# Mutations in a minibinder designed against toxin HicA

The target was toxin HicA from the Microgenomates group.

Target sequence: MPKLPQVKPKELVRLLEKRGFVARKTKSGHVFFQHPGGRTTIVSIHNKPLAKGTLSGILKQTGISVDELIDEI

Starting binder sequence: GVEEYISEEEYEKIADEIKELAEDLAEFLVEEGGSPEKIEHYENLLFDAAKKVLEDEFEDLSEEEIEEIAKEIMKEARKIFEKAYEKLKKEQ

Backbone model:
Amino acid sequence: MPKLPQVKPKELVRLLEKRGFVARKTKSGHVFFQHPGGRTTIVSIHNKPLAKGTLSGILKQTGISVDELIDEI
Amino acid sequence: GVEEYISEEEYEKIADEIKELAEDLAEFLVEEGGSPEKIEHYENLLFDAAKKVLEDEFEDLSEEEIEEIAKEIMKEARKIFEKAYEKLKKEQ
Repeated sequence: MPKLPQVKPKELVRLLEKRGFVARKTKSGHVFFQHPGGRTTIVSIHNKPLAKGTLSGILKQTGISVDELIDEI
Repeated sequence: GVEEYISEEEYEKIADEIKELAEDLAEFLVEEGGSPEKIEHYENLLFDAAKKVLEDEFEDLSEEEIEEIAKEIMKEARKIFEKAYEKLKKEQ
């Protein structure tokens, strides 16, 4: 691999902001992320690591590679 | 039904979370100019969010079970999203 690491939501939020995604907080505990180029994703904020499927889906939606993720955490 | 996979209490808690998110997304869509063409996109984001919450909460569920539960949640959440969107759009 690069193997998908265990990533908590707040760690992913930090990476998304570094990559130019703009956060919009919600009343529901989710953060809505938009990139000027049109890519979007939603991240649920909790203290547990994200499930692999959840993390993988977010990476696909945002265009962030597994290597980029690993370099930043 | 979906109660075979998770308890009614667990279902209602997650469903309520997604319904609240639906209202938040309606506000965001109106802020972007209230484009009806983006309704499906936002509903897809909402559906994906429901699946993500279920994946994060329940390690034992298959992809098919998660999708089935998320589809059930979306029956109500989609209506809430569209109703909230129409209400807020009218208020502008």

All structures and binding effects described here were predicted from computer models, not measured.

## A49L

The binder's Ala49, in helix 2, rested against target Ile42. With leucine there, the variant ranked lower than the starting design. Leu49 reached target His30 as well as Ile42, but binder Leu25 lost Ile42 and binder Asp24 loosened its hold. The branched side chain may have displaced its neighbors.

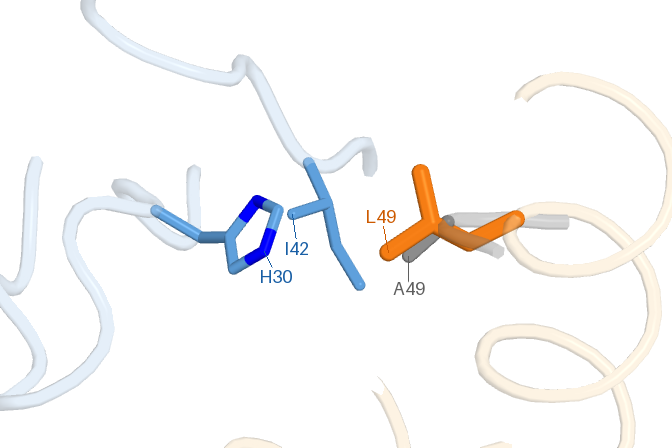
A49L beside target His30 and Ile42, with the old side chain gray, the new one orange and target residues blue. Only one of the repeated predictions is pictured each time, with dashes for its possible hydrogen bonds; some don't hold up in repeat predictions, and the text doesn't count them.

## D56N

Asp56, in binder helix 2, hydrogen-bonded to target His46, Thr54 and the Ala51 backbone. Asparagine left predicted binding about the same. It kept the His46 and Ala51 bonds and traded Thr54 for target Lys48, suggesting that the negative charge was dispensable.

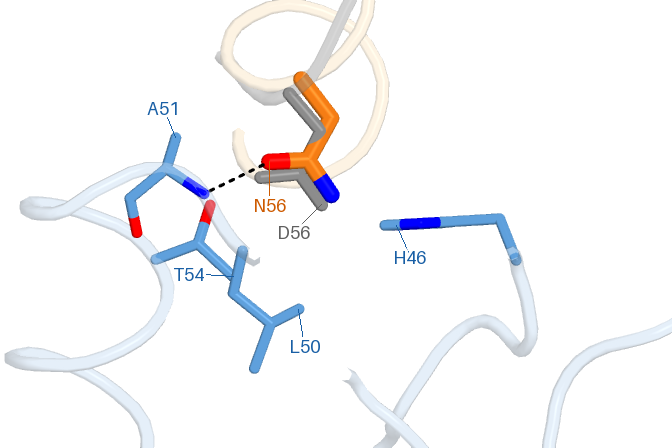
D56N with target His46, Ala51 and Thr54.

## D24S

In binder helix 1, Asp24 hydrogen-bonded to Thr26, Lys27 and Ser28 of a target loop. Predicted affinity rose with serine, and the mutation was carried forward. Ser24 retained only contact with Thr26 and a bond to the Lys27 backbone, while binder Leu25 gained target Phe32. A smaller residue may have let the helix settle against the target.

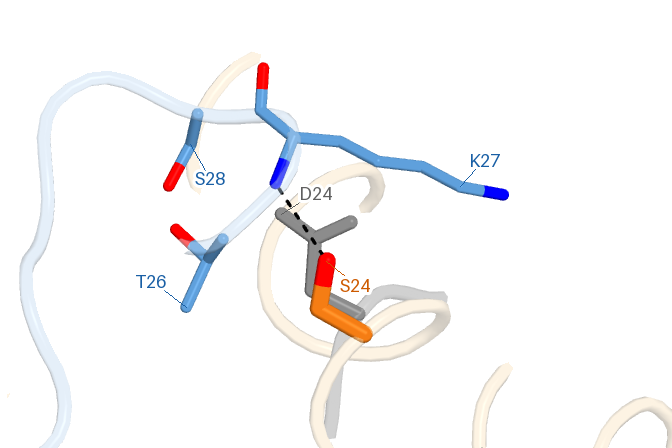
D24S with target Thr26, Lys27 and Ser28.

## D48Y

The binder's Asp48, in helix 2, formed a hydrogen bond with target Gln61. The tyrosine variant ranked far lower than the best design so far. Its ring lay against Gln61 without that bond, and binder Leu25, Ala49 and Lys52 all lost contact with target Ile42. The added bulk probably pushed the helices off this hydrophobic patch.

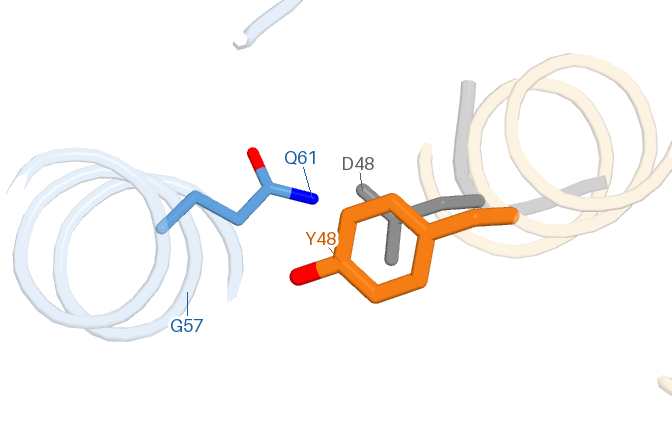
D48Y with target Gly57 and Gln61.

## K52N

Lys52, in binder helix 2, touched target Thr54 and hydrogen-bonded to Thr41, Gln61 and the Ile42 backbone. Asparagine gave stronger predicted binding and was kept. Only the Thr54 contact survived, so the contacts did not explain the gain. Burying a long, charged lysine may have cost more than its bonds repaid.

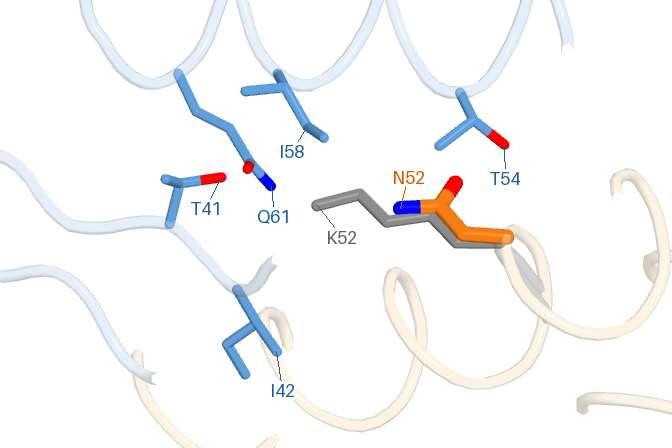
K52N with target Thr41, Ile42, Thr54 and Gln61.

## E57N

Glu57, in binder helix 2, had no stable contact with the target. Changing it to asparagine made little difference to the ranking. The new residue also stayed clear of the interface.

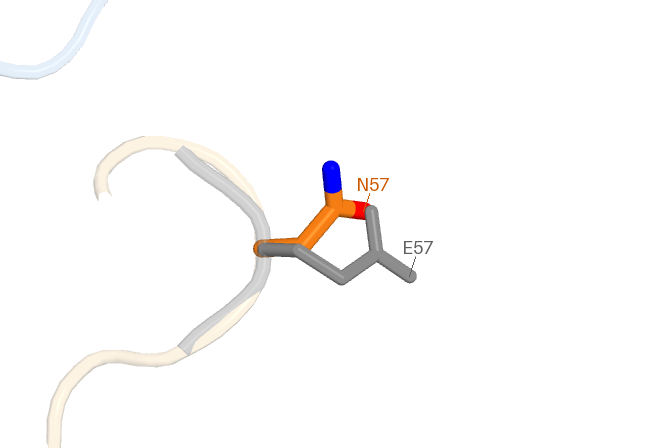
E57N, with no target residue near enough to show.

## E91Q

Near the binder's C terminus, Glu91 of helix 3 lay away from the target. Predicted affinity held steady with glutamine, which likewise found no partner. This charge appeared too remote to matter.

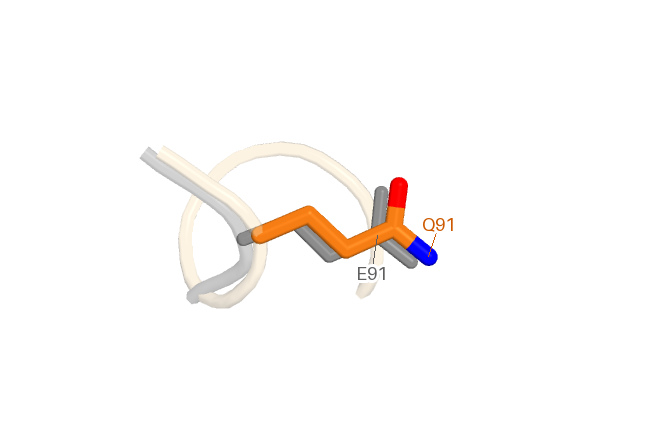
E91Q, with no target residue in range.

## E32D

The binder's Glu32, in helix 1, hydrogen-bonded to target Gln34. Shortening it to aspartate was computed to be favorable, and the variant became the best design so far. Asp32 kept that bond and added a salt bridge to target Arg24, while binder Leu45 touched target Phe32. The shorter side chain probably placed its carboxylate where both polar partners could reach it.

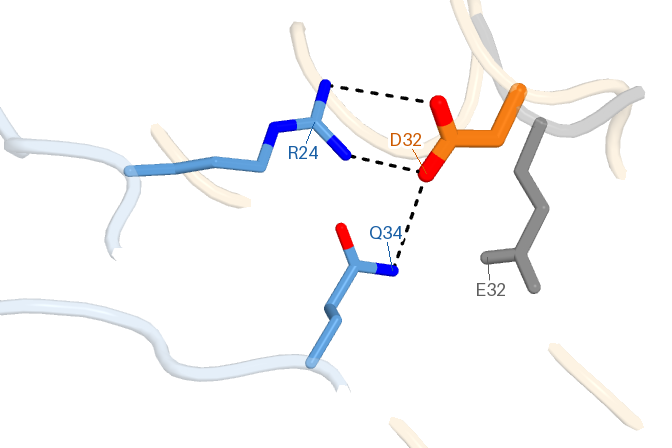
E32D with target Arg24 and Gln34.

## L45F

Leu45, in binder helix 2, lay against target Phe32 and Thr40. Phenylalanine made predicted binding much weaker. The variant could not be placed on the target reliably, so its contacts were unknown. A rigid ring may have been too large for the space that leucine filled.

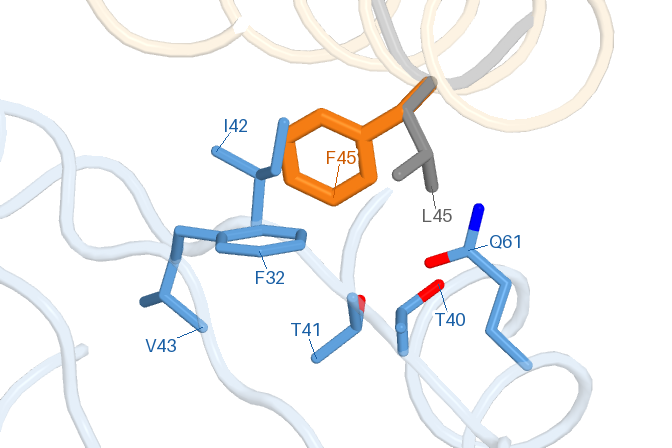
L45F overlaid on the earlier design's pose, near target Phe32, Thr40 and Ile42.

## I80V

Ile80, in binder helix 3, made no lasting contact with the target. The valine variant ranked about level with the best design so far. Val80 also remained outside the interface, and the loss of a methyl group seemed tolerable.

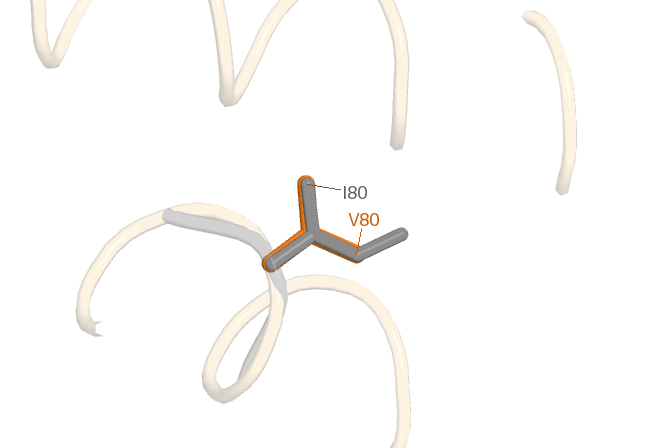
I80V, with no target residue nearby.

## L21F

The binder's Leu21, in helix 1, nestled against target Thr26, His30 and Ile42. Predicted affinity fell with phenylalanine. The ring touched the same residues, but binder Leu25 lost Ile42, suggesting that the extra volume disturbed neighboring packing without finding a new partner.

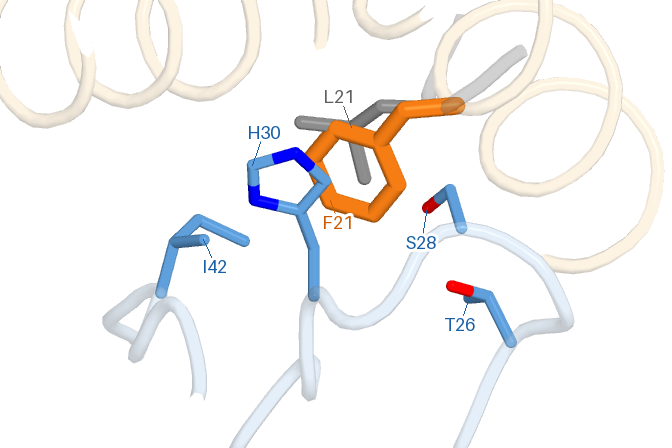
L21F with target Thr26, His30 and Ile42.

## A49Y

In the best design so far, binder Ala49 only grazed target His30 and Ile42. Tyrosine was computed to be roughly neutral. It hydrogen-bonded to His30 and leaned on Ile42, although binder Leu25 again lost Ile42. Size alone therefore could not explain the earlier leucine result; tyrosine's hydrogen bond may have offset the disruption.

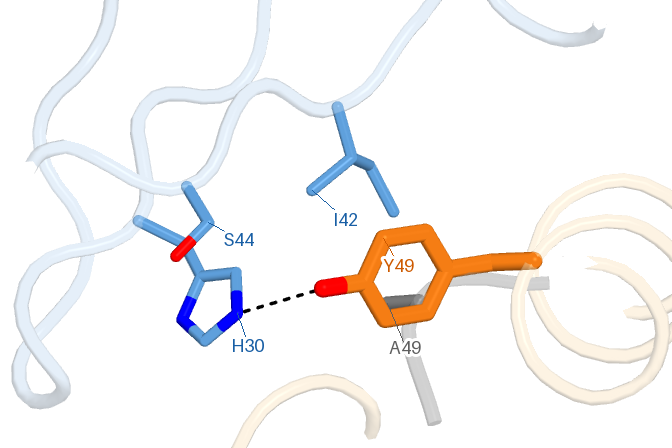
A49Y with target His30, Ile42 and Ser44.

## V53Y

Val53, in binder helix 2, was only just within reach of target His30. Tyrosine brought no clear change in predicted binding. It made fuller contact with His30, and binder Glu17 gained target Ser28 and Gly29. The site apparently had room for a ring but little need of one.

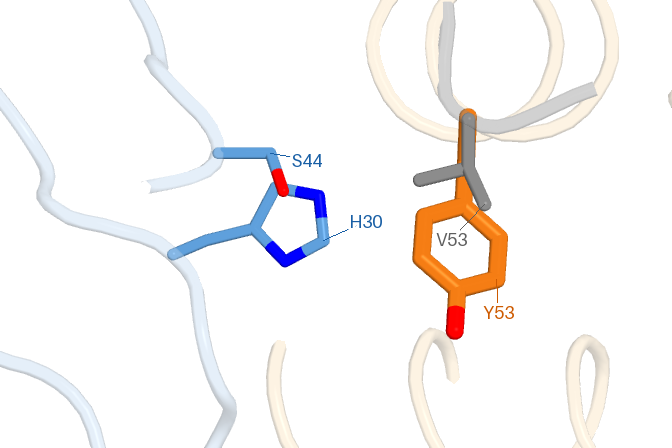
V53Y with target His30 and Ser44.

## E17K

The binder's Glu17, in helix 1, lay against target His30 and hydrogen-bonded to it. Reversing the charge with lysine left the ranking essentially unchanged. Lys17 gave up His30 and merely brushed target Ser28, so the original bond probably contributed little.

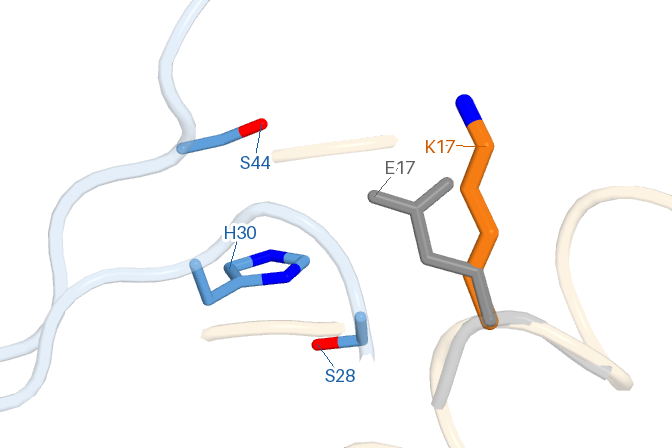
E17K with target Ser28 and His30.

## E55M

Glu55, in binder helix 2, touched target Ala51 and Gly53 and bonded to the Thr54 backbone. The methionine variant ranked higher and was carried forward. Met55 covered Gly53 and Thr54, while binder Asp56 drew closer to target His46 and Leu50. A flexible, nonpolar side chain likely suited the surface exposed by the glycine better than a carboxylate did.

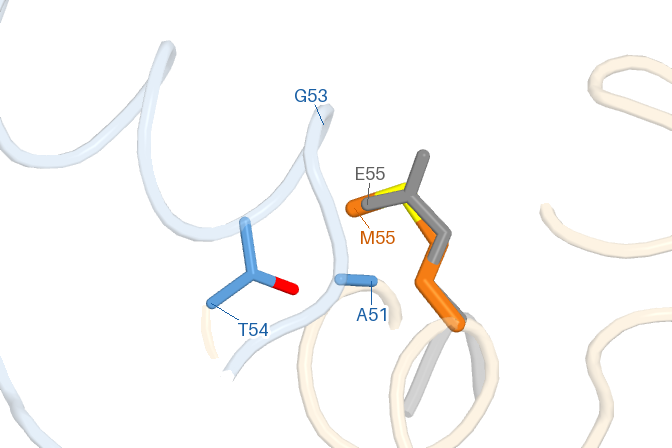
E55M with target Ala51, Gly53 and Thr54.

## F28Y

Phe28, in binder helix 1, spanned target Arg24, Thr26 and Phe32. With tyrosine, predicted affinity stayed about where it was. The ring held Arg24 and Phe32 but exchanged Thr26 for a contact and backbone hydrogen bond with target Lys25, apparently an even trade.

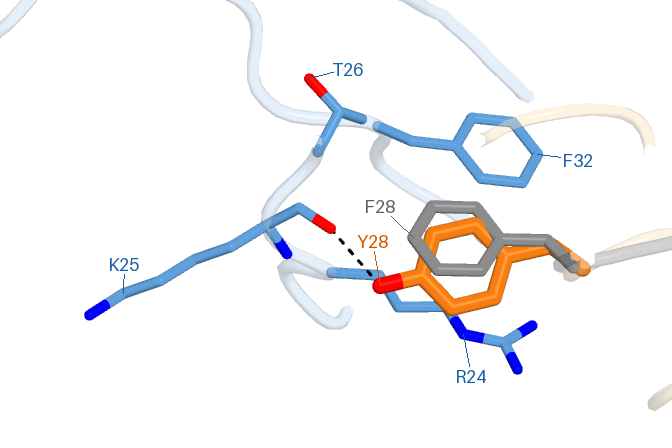
F28Y with target Arg24, Lys25, Thr26 and Phe32.

## L21V

Binder Leu21, still touching target Thr26, His30 and Ile42, was replaced by valine. The variant ranked about the same as the best design so far. Val21 reached only His30, and binder Glu17 lost that histidine. Together with L21F, this suggested that the site tolerated less volume more readily than more.

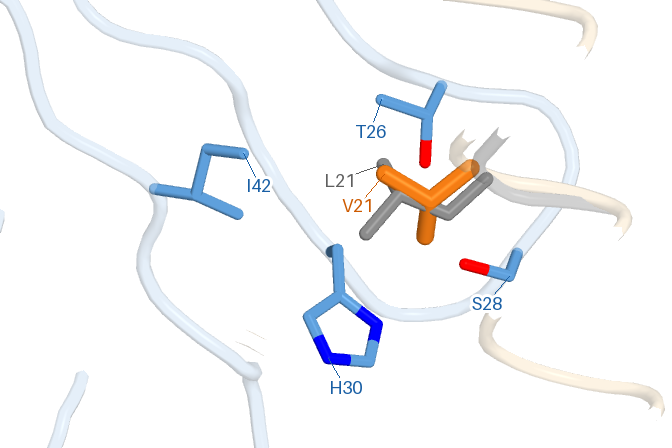
L21V with target Thr26, His30 and Ile42.

## L25Y

The binder's Leu25, in helix 1, sat against target Phe32 and Ile42. Tyrosine was computed to be highly unfavorable. It touched both residues, but binder Asp32, Tyr42 and Leu45 lost their contacts with target Gln34, Phe32 and Thr40, respectively. A large, polar-tipped ring probably wedged this part of the interface apart.

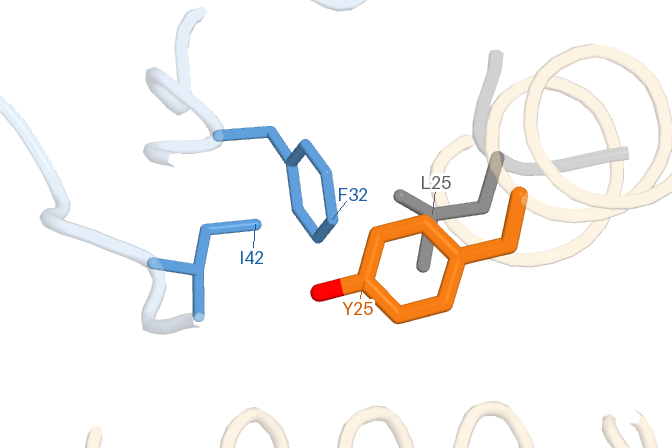
L25Y with target Phe32 and Ile42.

## S24D

Binder Ser24, which touched target Thr26 and bonded to the Lys27 backbone, was returned to aspartate. Predicted binding was little changed, and serine was retained. Asp24 kept those contacts and added a salt bridge to Lys27. Serine's earlier advantage may therefore have depended on the surrounding sequence, which had since changed.

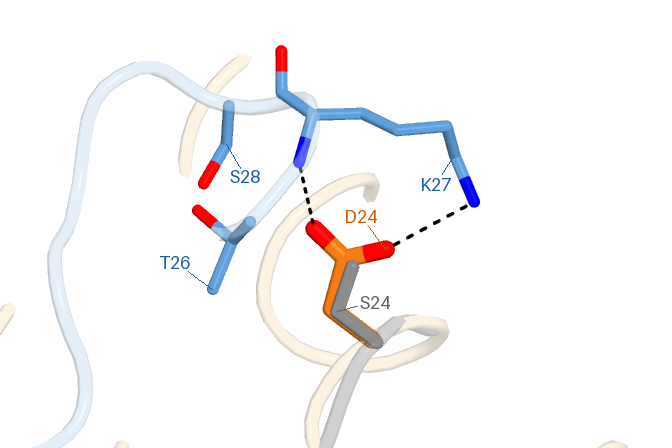
S24D with target Thr26, Lys27 and Ser28.

## The best design

The best design overall combined D24S, E32D, K52N and E55M. It ranked far higher than the starting design, and its interface was modelled with confidence.

Final binder sequence: GVEEYISEEEYEKIADEIKELAESLAEFLVEDGGSPEKIEHYENLLFDAAKNVLMDEFEDLSEEEIEEIAKEIMKEARKIFEKAYEKLKKEQ

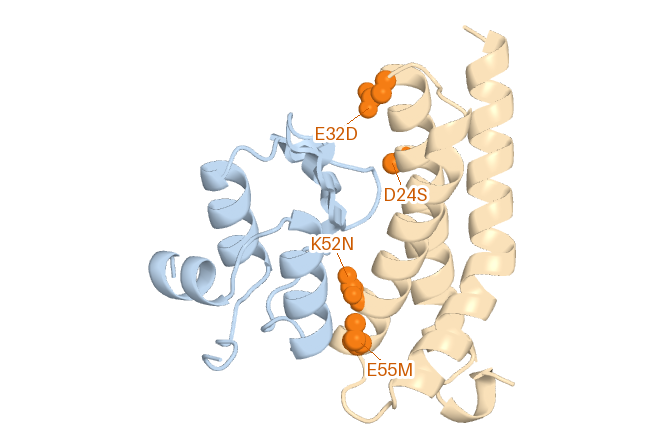
The final complex, with the target pale blue, the binder pale orange and the mutated side chains as orange spheres.

## What the predictions favored against HicA

Binder helices 1 and 2 carried the interface. At its center, the predictions favored aliphatic residues at binder positions 21, 25 and 45, over target His30, Phe32, Thr40 and Ile42. Leucine served at each, and valine also sufficed at 21, whereas the aromatic replacements were unfavorable, severely so at 25 and 45. Tyrosine was also best avoided at 48, where aspartate bonded to target Gln61. Rings were accepted at 28, 49 and 53, although tyrosine brought no gain at any of them, and alanine did better than leucine at 49.

Around this center, the predictions favored a short acid at binder position 32, between target Arg24 and Gln34. Near target Gly53 and Thr54, they preferred uncharged residues: asparagine at 52 and methionine at 55. Position 56 accepted either aspartate or asparagine as a partner for target His46, and position 24 suited a small polar residue beside the target's Thr26–Ser28 loop. Extra hydrogen bonds were no guarantee of stronger predicted binding, and mutations away from the interface made little difference.